Scientist: The target is a transposase-like Mu C-terminal domain-containing protein from an unclassified Sulfuricurvum, possibly just one domain of it: MSAVPSYSPIIREVVNGGVTFNNQRYEHEELHGYEGSDVKLDLEIDVDTEKECFRIYTMFDDEICVIEIGDVESIGELS

The starting antibody Fv, numbered sequentially along each chain, is: VH: DVQLQESGPGLVKPSQSLSLTCSVTGYSITGKVLWSWIRQFPGNKLEWMGYISHKGKTGFNPSLKSRFSITRDTSKNQFFLKLNSVTTEDTATYYCTRGDGKISAIDFWGQGTSVTVSS VL: DIQLTQTTSSLSASLGDRVTISCRASQDVDKYLNWYQQKPDGTVKLLIYYASKLHSGVPSRFTASGSGRDYSLAISNLEQEDIATYFCQQGLSTPLTFGGGTKLEIK

Predicted complex (target, then binder):
Amino acid sequence: MSAVPSYSPIIREVVNGGVTFNNQRYEHEELHGYEGSDVKLDLEIDVDTEKECFRIYTMFDDEICVIEIGDVESIGELS
Amino acid sequence: DVQLQESGPGLVKPSQSLSLTCSVTGYSITGKVLWSWIRQFPGNKLEWMGYISHKGKTGFNPSLKSRFSITRDTSKNQFFLKLNSVTTEDTATYYCTRGDGKISAIDFWGQGTSVTVSS
Amino acid sequence: DIQLTQTTSSLSASLGDRVTISCRASQDVDKYLNWYQQKPDGTVKLLIYYASKLHSGVPSRFTASGSGRDYSLAISNLEQEDIATYFCQQGLSTPLTFGGGTKLEIK
């Protein structure tokens, strides 16, 4: 607790089981239960794989799911 | 009509545990909302204590230093507060509440139950 | 934790008046700022969510606005039933936190 964080959580509305960030859509099965709700996206980097992930939370900071960003290429498309 | 009703003892001795029940009618506690406890100290200060989600996951205000736990019984449509090692500083009115993620707000409050911690 | 300050702890007004209650956050809360009414008997109701949206069943004489760190609740055409304490609450991050409250009395 040594620094005052400059914060602004990334907040997005769930639409059709997904969220949009930087003009890209990310979907997850667990998001379907949260249609129309705002959720928080926390950007993480897995130090072992060096891949970016979103850890997604409700506005009450209850965790919903994790979506790998950097490994979206392994699925082949971002569409 | 969603209703929340707190119950439990009004007087607890220091060092004991406080246990409260919230009985919910008109809505299933397994619905996709968050259930919380909020307390109001003498002097009107409100403190959010923590939550239990529809999946049974819990979280708490760090100020409670692991003294707080929240559980539920879905068959009775109830959730519970337990606060260990109470002191006179835990004297407050305790509310059980429902938070709706679609509006990011606490849309239902119980009536409140007064708890005094005294020797 | 995000602190909320309601600098006016009590307010006295006449029936039919318009009053405004202020709330300032210690940091930007991005309109995740709610208002609650607590009646003298302890009953609490949600009035306003997301800075300005009127909760279902709340009279339209309640309005609210704000952004960033500065938010306000206005009550027009004050009625006797508006005697209450009014709390702001931020919903941006846990722990959820509340202002100290503003008690409204009708003189």
């Amino acid at each position: 607790m040594s620094a005052v964080p400059s914060y602004s959580p990334i907040i997005r509305e769930v639409v059709n089981g997904g969220v949009t960030f930087n003009n890209q859509r990310y979907e997850h099965e667990e998001l379907h239960g949260y249609e129309g709700s705002d959720v928080k996206l926390d950007l993480e980097i897995d130090v072992d794989t060096e891949k970016e992930c979103f850890r997604i939370y409700t506005m009450f900071d209850d965790e919903i799911c994790v979506i790998e960003i950097g490994d979206v290429e392994s699925i082949g498309e971002l569409s | 009509d969603v209703q929340l009703q707190e119950s439990g003892p009004g007087l607890v001795k220091p060092s004991q545990s406080l246990s409260l029940t919230c009985s919910v009618t008109g809505y299933s506690i397994t619905g996709k909302v968050l259930w919380s406890w909020i307390r109001q100290f003498p002097g009107n200060k409100l403190e959010w204590m923590g939550y239990i989600s529809h999946k049974g996951k819990t979280g708490f205000n760090p100020s409670l230093k692991s003294r707080f736990s929240i559980t539920r019984d879905t068959s009775k449509n109830q959730f519970f507060l337990k606060l260990n090692s109470v002191t006179t500083e835990d004297t407050a009115t305790y509310y059980c509440t429902r938070g709706d993620g679609k509006i990011s707000a606490i849309d239902f409050w119980g009536q409140g139950t007064s708890v005094t911690v005294s020797s | 934790d995000i602190q909320l300050t309601q600098t006016t702890s009590s307010l006295s007004a006449s029936l039919g008046d318009r009053v405004t209650i202020s709330c300032r956050a210690s940091q930007d809360v991005d309109k995740y700022l709610n208002w609650y009414q607590q009646k003298p008997d302890g009953t609490v109701k949600l009035l306003i969510y997301y800075a300005s949206k009127l909760h279902s069943g709340v009279p339209s004489r309640f309005t609210a606005s704000g952004s960033g760190r500065d938010y306000s609740l206005a009550i027009s055409n004050l009625e006797q039933e508006d005697i209450a304490t009014y709390f702001c609450q931020q919903g941006l991050s846990t722990p959820l936190t509340f202002g100290g409250g503003t008690k409204l009395e009708i003189k």

Colleague: Every structure and binding outcome here is predicted, not measured.

Scientist: What does light-chain T94→V do in CDR-L3?

Colleague: The modelled interface deteriorates. Threonine packs against target F60 and D61 and hydrogen bonds to D61 through both backbone and side chain. The mutant has no reliable placement on the target. Valine is similar in shape, so the missing hydroxyl is the likely cause.

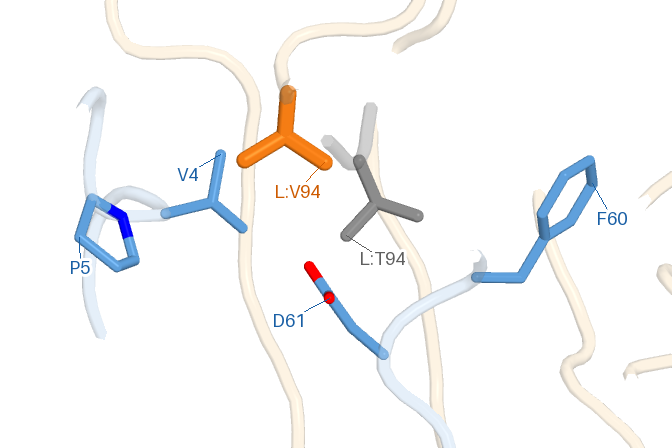
Light-chain T94→V near target F60 and D61, with the old side chain gray, the new one orange and target residues blue. Dashes in these pictures mark polar contacts in a single prediction; the text goes by what most predictions agree on, which may be fewer bonds.

Scientist: And light-chain Y32→W, in CDR-L1?

Colleague: That is predicted to be deleterious. Tyrosine lies against target I11, D38 and M59 and hydrogen bonds to D38. With tryptophan, the docking becomes uncertain, perhaps because the larger ring cannot reproduce that fit and bond.

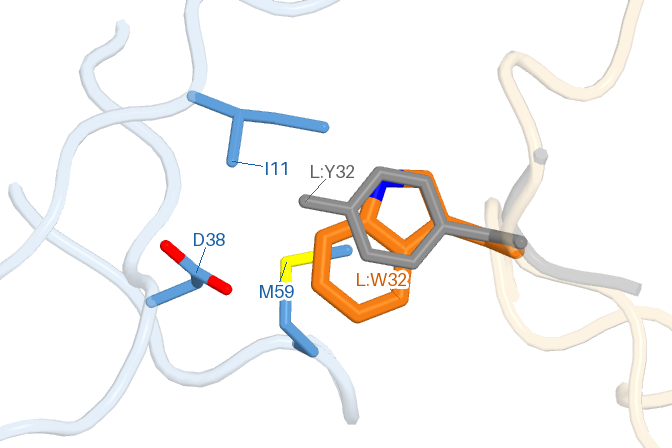
Light-chain Y32→W beside target I11, D38 and M59.

Scientist: How about heavy-chain Y51→W, in CDR-H2?

Colleague: The modelled interaction gets weaker. Tyrosine rests on target D62 and hydrogen bonds to it, while the mutant finds no convincing arrangement. The wider ring may be hard to accommodate.

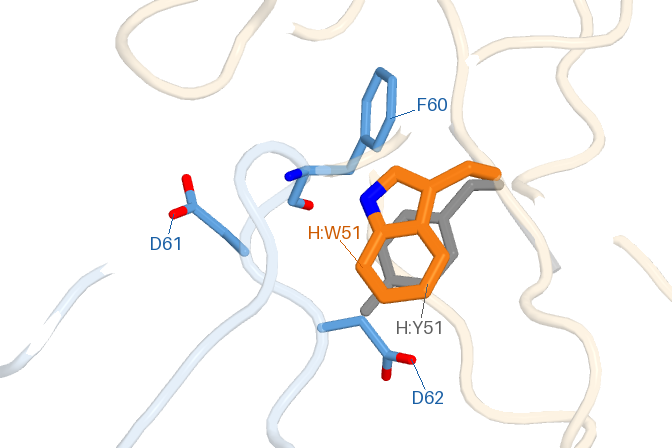
Heavy-chain Y51→W, overlaid on the parent's pose, with target F60, D61 and D62.

Scientist: What happens with light-chain L92→F, in CDR-L3?

Colleague: It is predicted to be neutral, so leucine stays. Both residues contact target P9 and make a backbone hydrogen bond to K40. The ring apparently fits without adding anything useful.

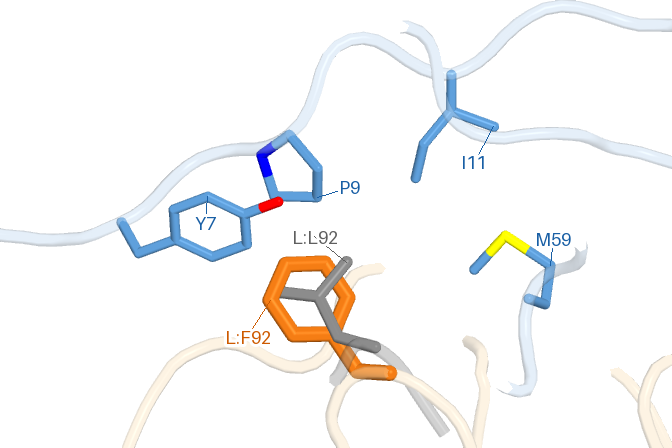
Light-chain L92→F with target Y7, P9, I11 and M59.

Scientist: And heavy-chain S104→L, in CDR-H3?

Colleague: It is predicted to destabilize the complex. Serine sits against target M59, and leucine leaves the binding mode unresolved. A hydrophobic partner should suit methionine, so I suspect a lack of room.

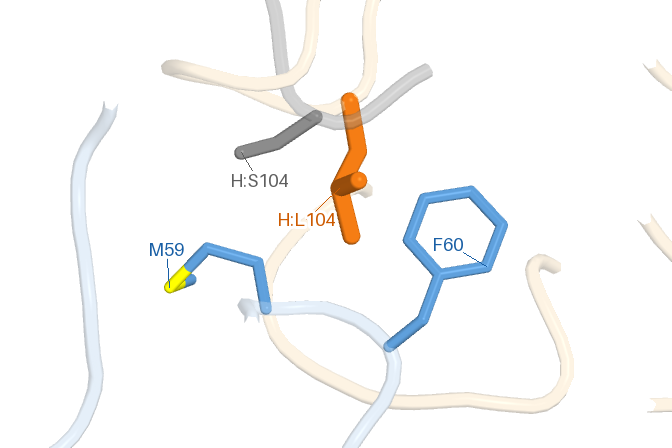
Heavy-chain S104→L near target M59 and F60.

Scientist: What about heavy-chain G99→L, in the same loop?

Colleague: The modelled interface improves, and this mutant becomes the parent. Glycine only grazes target F60, whereas leucine packs against it, probably covering more of the hydrophobic ring.

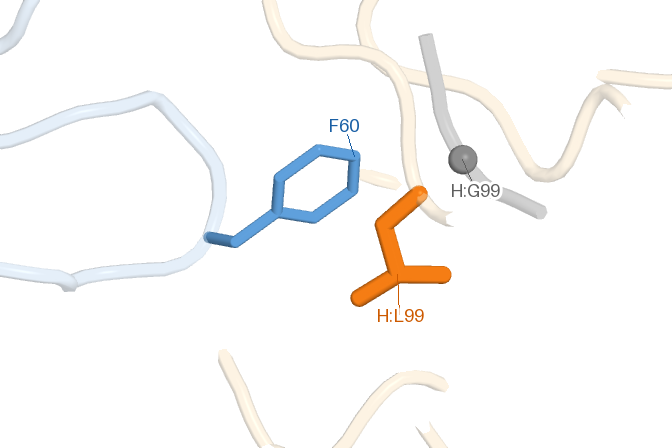
Heavy-chain G99→L beside target F60.

Scientist: How does light-chain L92→G fare?

Colleague: The modelled interaction gets much weaker. The parent's leucine gives way to a residue with no side chain, and no dependable pose remains. Since phenylalanine is tolerated, a sizeable side chain may be needed to pack near target P9 or steady the backbone that bonds to K40.

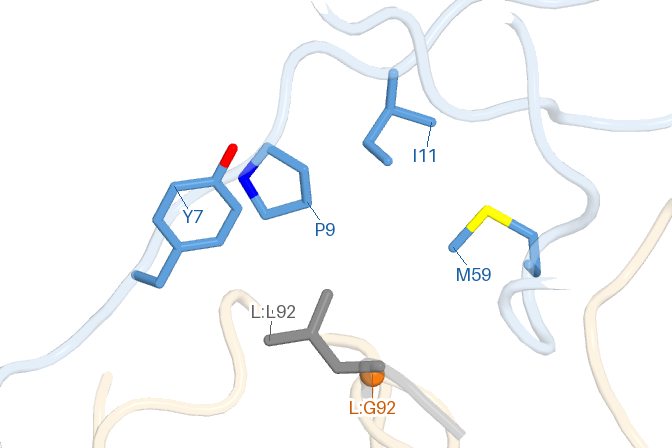
Light-chain L92→G with target Y7, P9, I11 and M59.

Scientist: And next door, light-chain G91→M?

Colleague: That is predicted to be strongly deleterious. Glycine just brushes target M59, and the methionine mutant cannot be placed with confidence. The side chain may crowd the interface, or the loop may need glycine's backbone freedom.

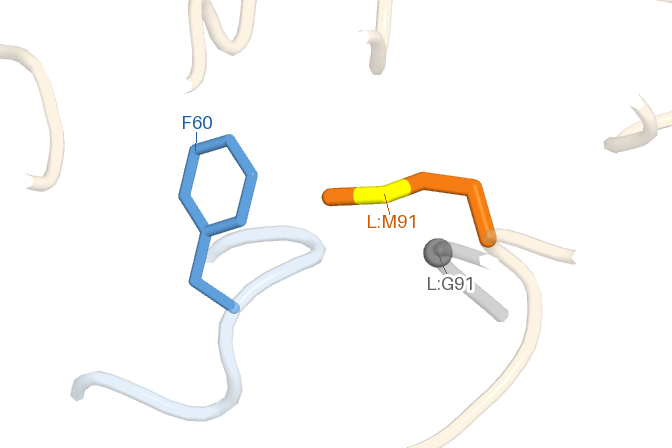
Light-chain G91→M near target F60.

Scientist: What does heavy-chain S53→Y do in CDR-H2?

Colleague: The modelled interface deteriorates sharply. Serine makes only glancing contact with target D62, and tyrosine yields no trustworthy docking. A large ring plausibly exceeds the available space.

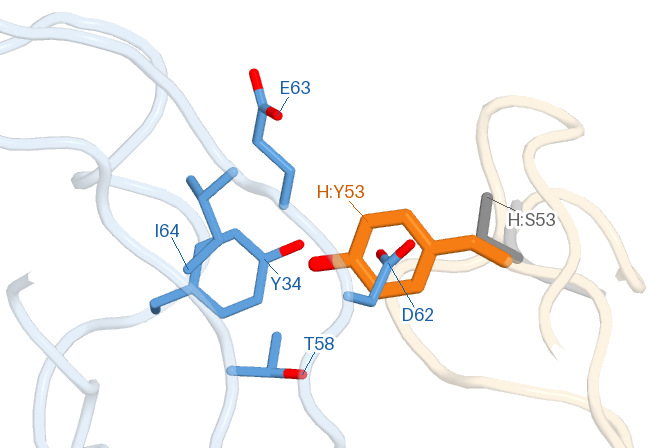
Heavy-chain S53→Y, overlaid on the parent's pose, with target Y34, T58, D62, E63 and I64.

Scientist: How about heavy-chain L99→A?

Colleague: The modelled interaction gets weaker, so leucine stays. Alanine still meets target F60, but heavy-chain L34 loses its packing against target D62. Leucine outperforms both glycine and alanine, suggesting that its bulk fills space and supports neighboring contacts.

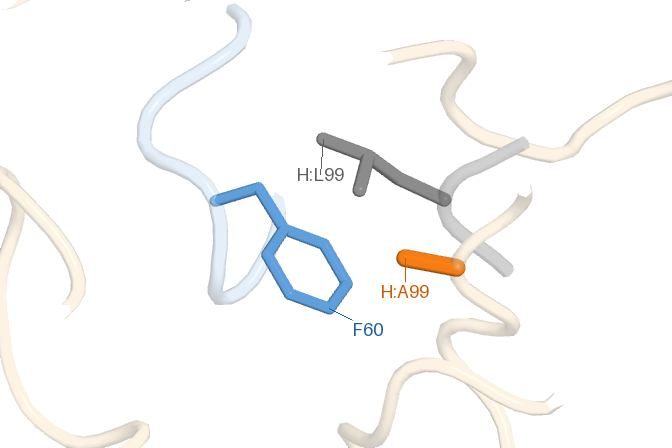
Heavy-chain L99→A beside target F60.

Scientist: And heavy-chain Y51→L?

Colleague: The modelled interface is about as good as the parent's, and tyrosine is kept. Leucine gives up the packing and hydrogen bond with target D62 and only skims F60. That bond therefore looks dispensable here, making size a likelier explanation for the tryptophan result.

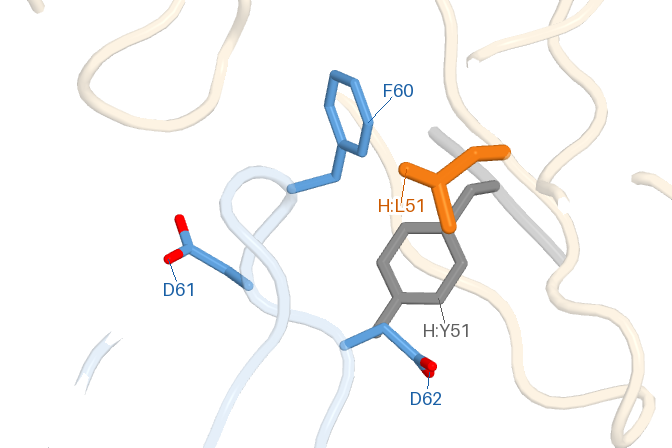
Heavy-chain Y51→L with target F60, D61 and D62.

Scientist: What comes of heavy-chain G59→K, in CDR-H2?

Colleague: It is predicted to stabilize the complex and is carried forward. Glycine has no consistent contact, while lysine packs against target D61. Its positive charge may suit this acidic loop, though no salt bridge appears. Heavy-chain Y51 also trades its D62 hydrogen bond for one to the target F60 backbone and packs on that residue, while heavy-chain K32 gains contact with target Y34. The benefit may be spread across these adjustments.

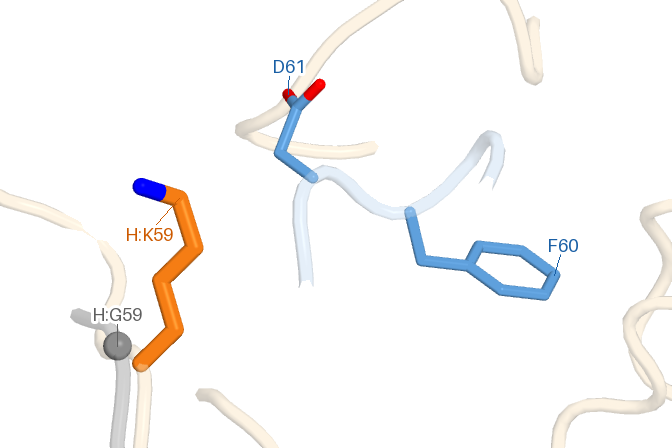
Heavy-chain G59→K near target F60 and D61.

Scientist: And heavy-chain G101→P, in CDR-H3?

Colleague: The modelled interaction gets stronger, making this the new parent. Glycine lightly touches target S37, D38 and F60, whereas proline settles against Y34 and T58. Its ring offers a compact nonpolar surface and may also stiffen the loop in a useful shape.

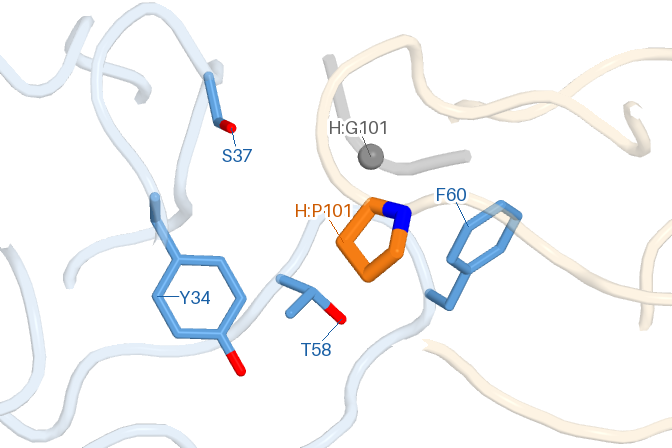
Heavy-chain G101→P with target Y34, S37, T58 and F60.

Scientist: What about heavy-chain K32→P, in CDR-H1?

Colleague: The predicted effect is neutral, and lysine remains. Proline loses the packing against target G33 and Y34, and heavy-chain K102 loses its hydrogen bond to the target E35 backbone. Either these contacts contribute little or something offsets their loss.

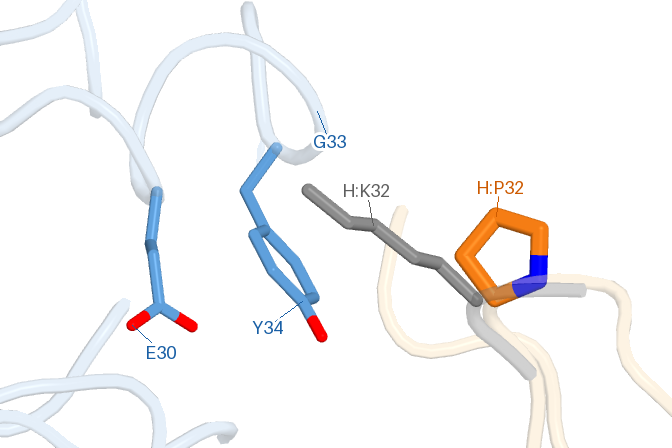
Heavy-chain K32→P near target E30, G33 and Y34.

Scientist: How does heavy-chain A105→F do, in CDR-H3?

Colleague: It is predicted to destabilize the complex severely. Alanine sits at the fringe of target F60, and phenylalanine leaves no well-defined pose. Aromatic rings can pair well, but this spot is probably too tight.

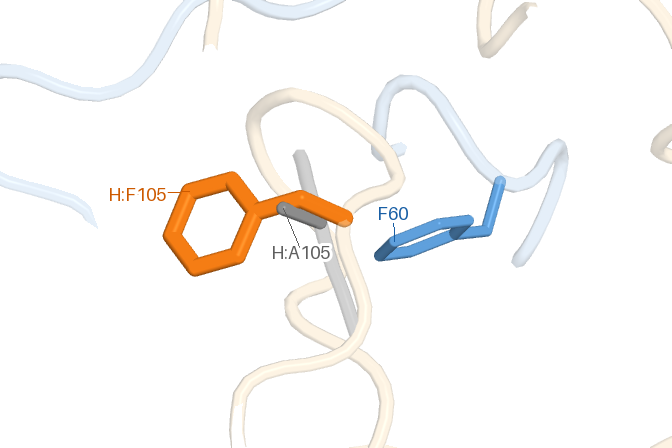
Heavy-chain A105→F, overlaid on the parent's pose, beside target F60.

Scientist: And heavy-chain P101→Q?

Colleague: The modelled interface deteriorates, so proline stays. Glutamine keeps the packing on target T58 and adds hydrogen bonds to T58 and D62, but loses contact with Y34. Proline's fit or rigidity seems to be worth more than those bonds.

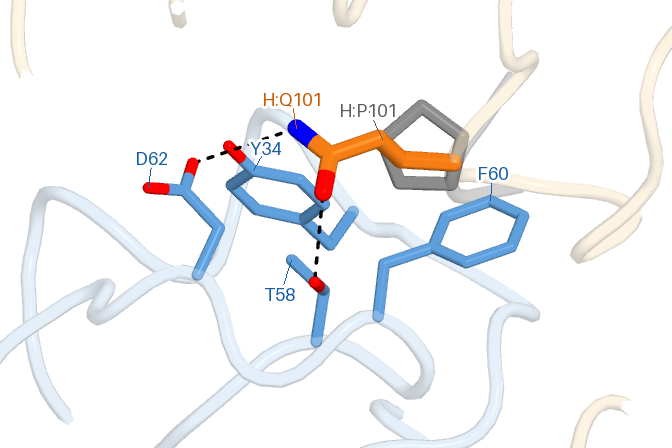
Heavy-chain P101→Q with target Y34, T58, F60 and D62.

Scientist: Which design comes out best overall?

Colleague: The one carrying heavy-chain G59→K + G99→L + G101→P. Its modelled interaction is much stronger than the starting design's, and its pose is confidently predicted. Its sequence is: VH: DVQLQESGPGLVKPSQSLSLTCSVTGYSITGKVLWSWIRQFPGNKLEWMGYISHKGKTKFNPSLKSRFSITRDTSKNQFFLKLNSVTTEDTATYYCTRLDPKISAIDFWGQGTSVTVSS VL: DIQLTQTTSSLSASLGDRVTISCRASQDVDKYLNWYQQKPDGTVKLLIYYASKLHSGVPSRFTASGSGRDYSLAISNLEQEDIATYFCQQGLSTPLTFGGGTKLEIK

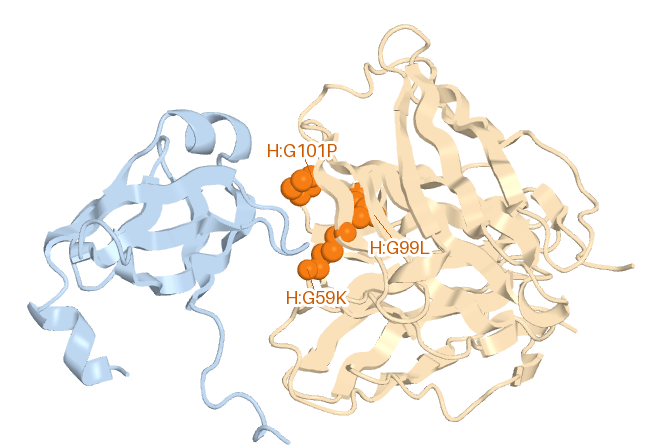
The final complex, with the target pale blue, the antibody pale orange and side chains that differ from the start as orange spheres.

Scientist: So what does this target want from a binder?

Colleague: The predictions favor a close fit around its loop from T58 to D62. Target F60 takes hydrophobic packing from heavy-chain L34, Y51 and L99 and light-chain L96, and leucine does better than smaller residues at heavy-chain 99. Proline is favored at heavy-chain 101, against target Y34 and T58.

The acidic residues appear to suit hydrogen-bond donors and lysines. Light-chain T94 and heavy-chain K59 meet target D61, while light-chain Y32 and K31 engage target D38, the lysine through a salt bridge. Light-chain 92, whose backbone bonds to target K40, accepts leucine or phenylalanine.

The predictions disfavor removing that side chain or the light-chain T94 hydroxyl, placing tryptophan at light-chain 32 or heavy-chain 51, and adding bulk at light-chain 91 or heavy-chain 53, 104 and 105. A residue that makes little contact does not necessarily have room to grow.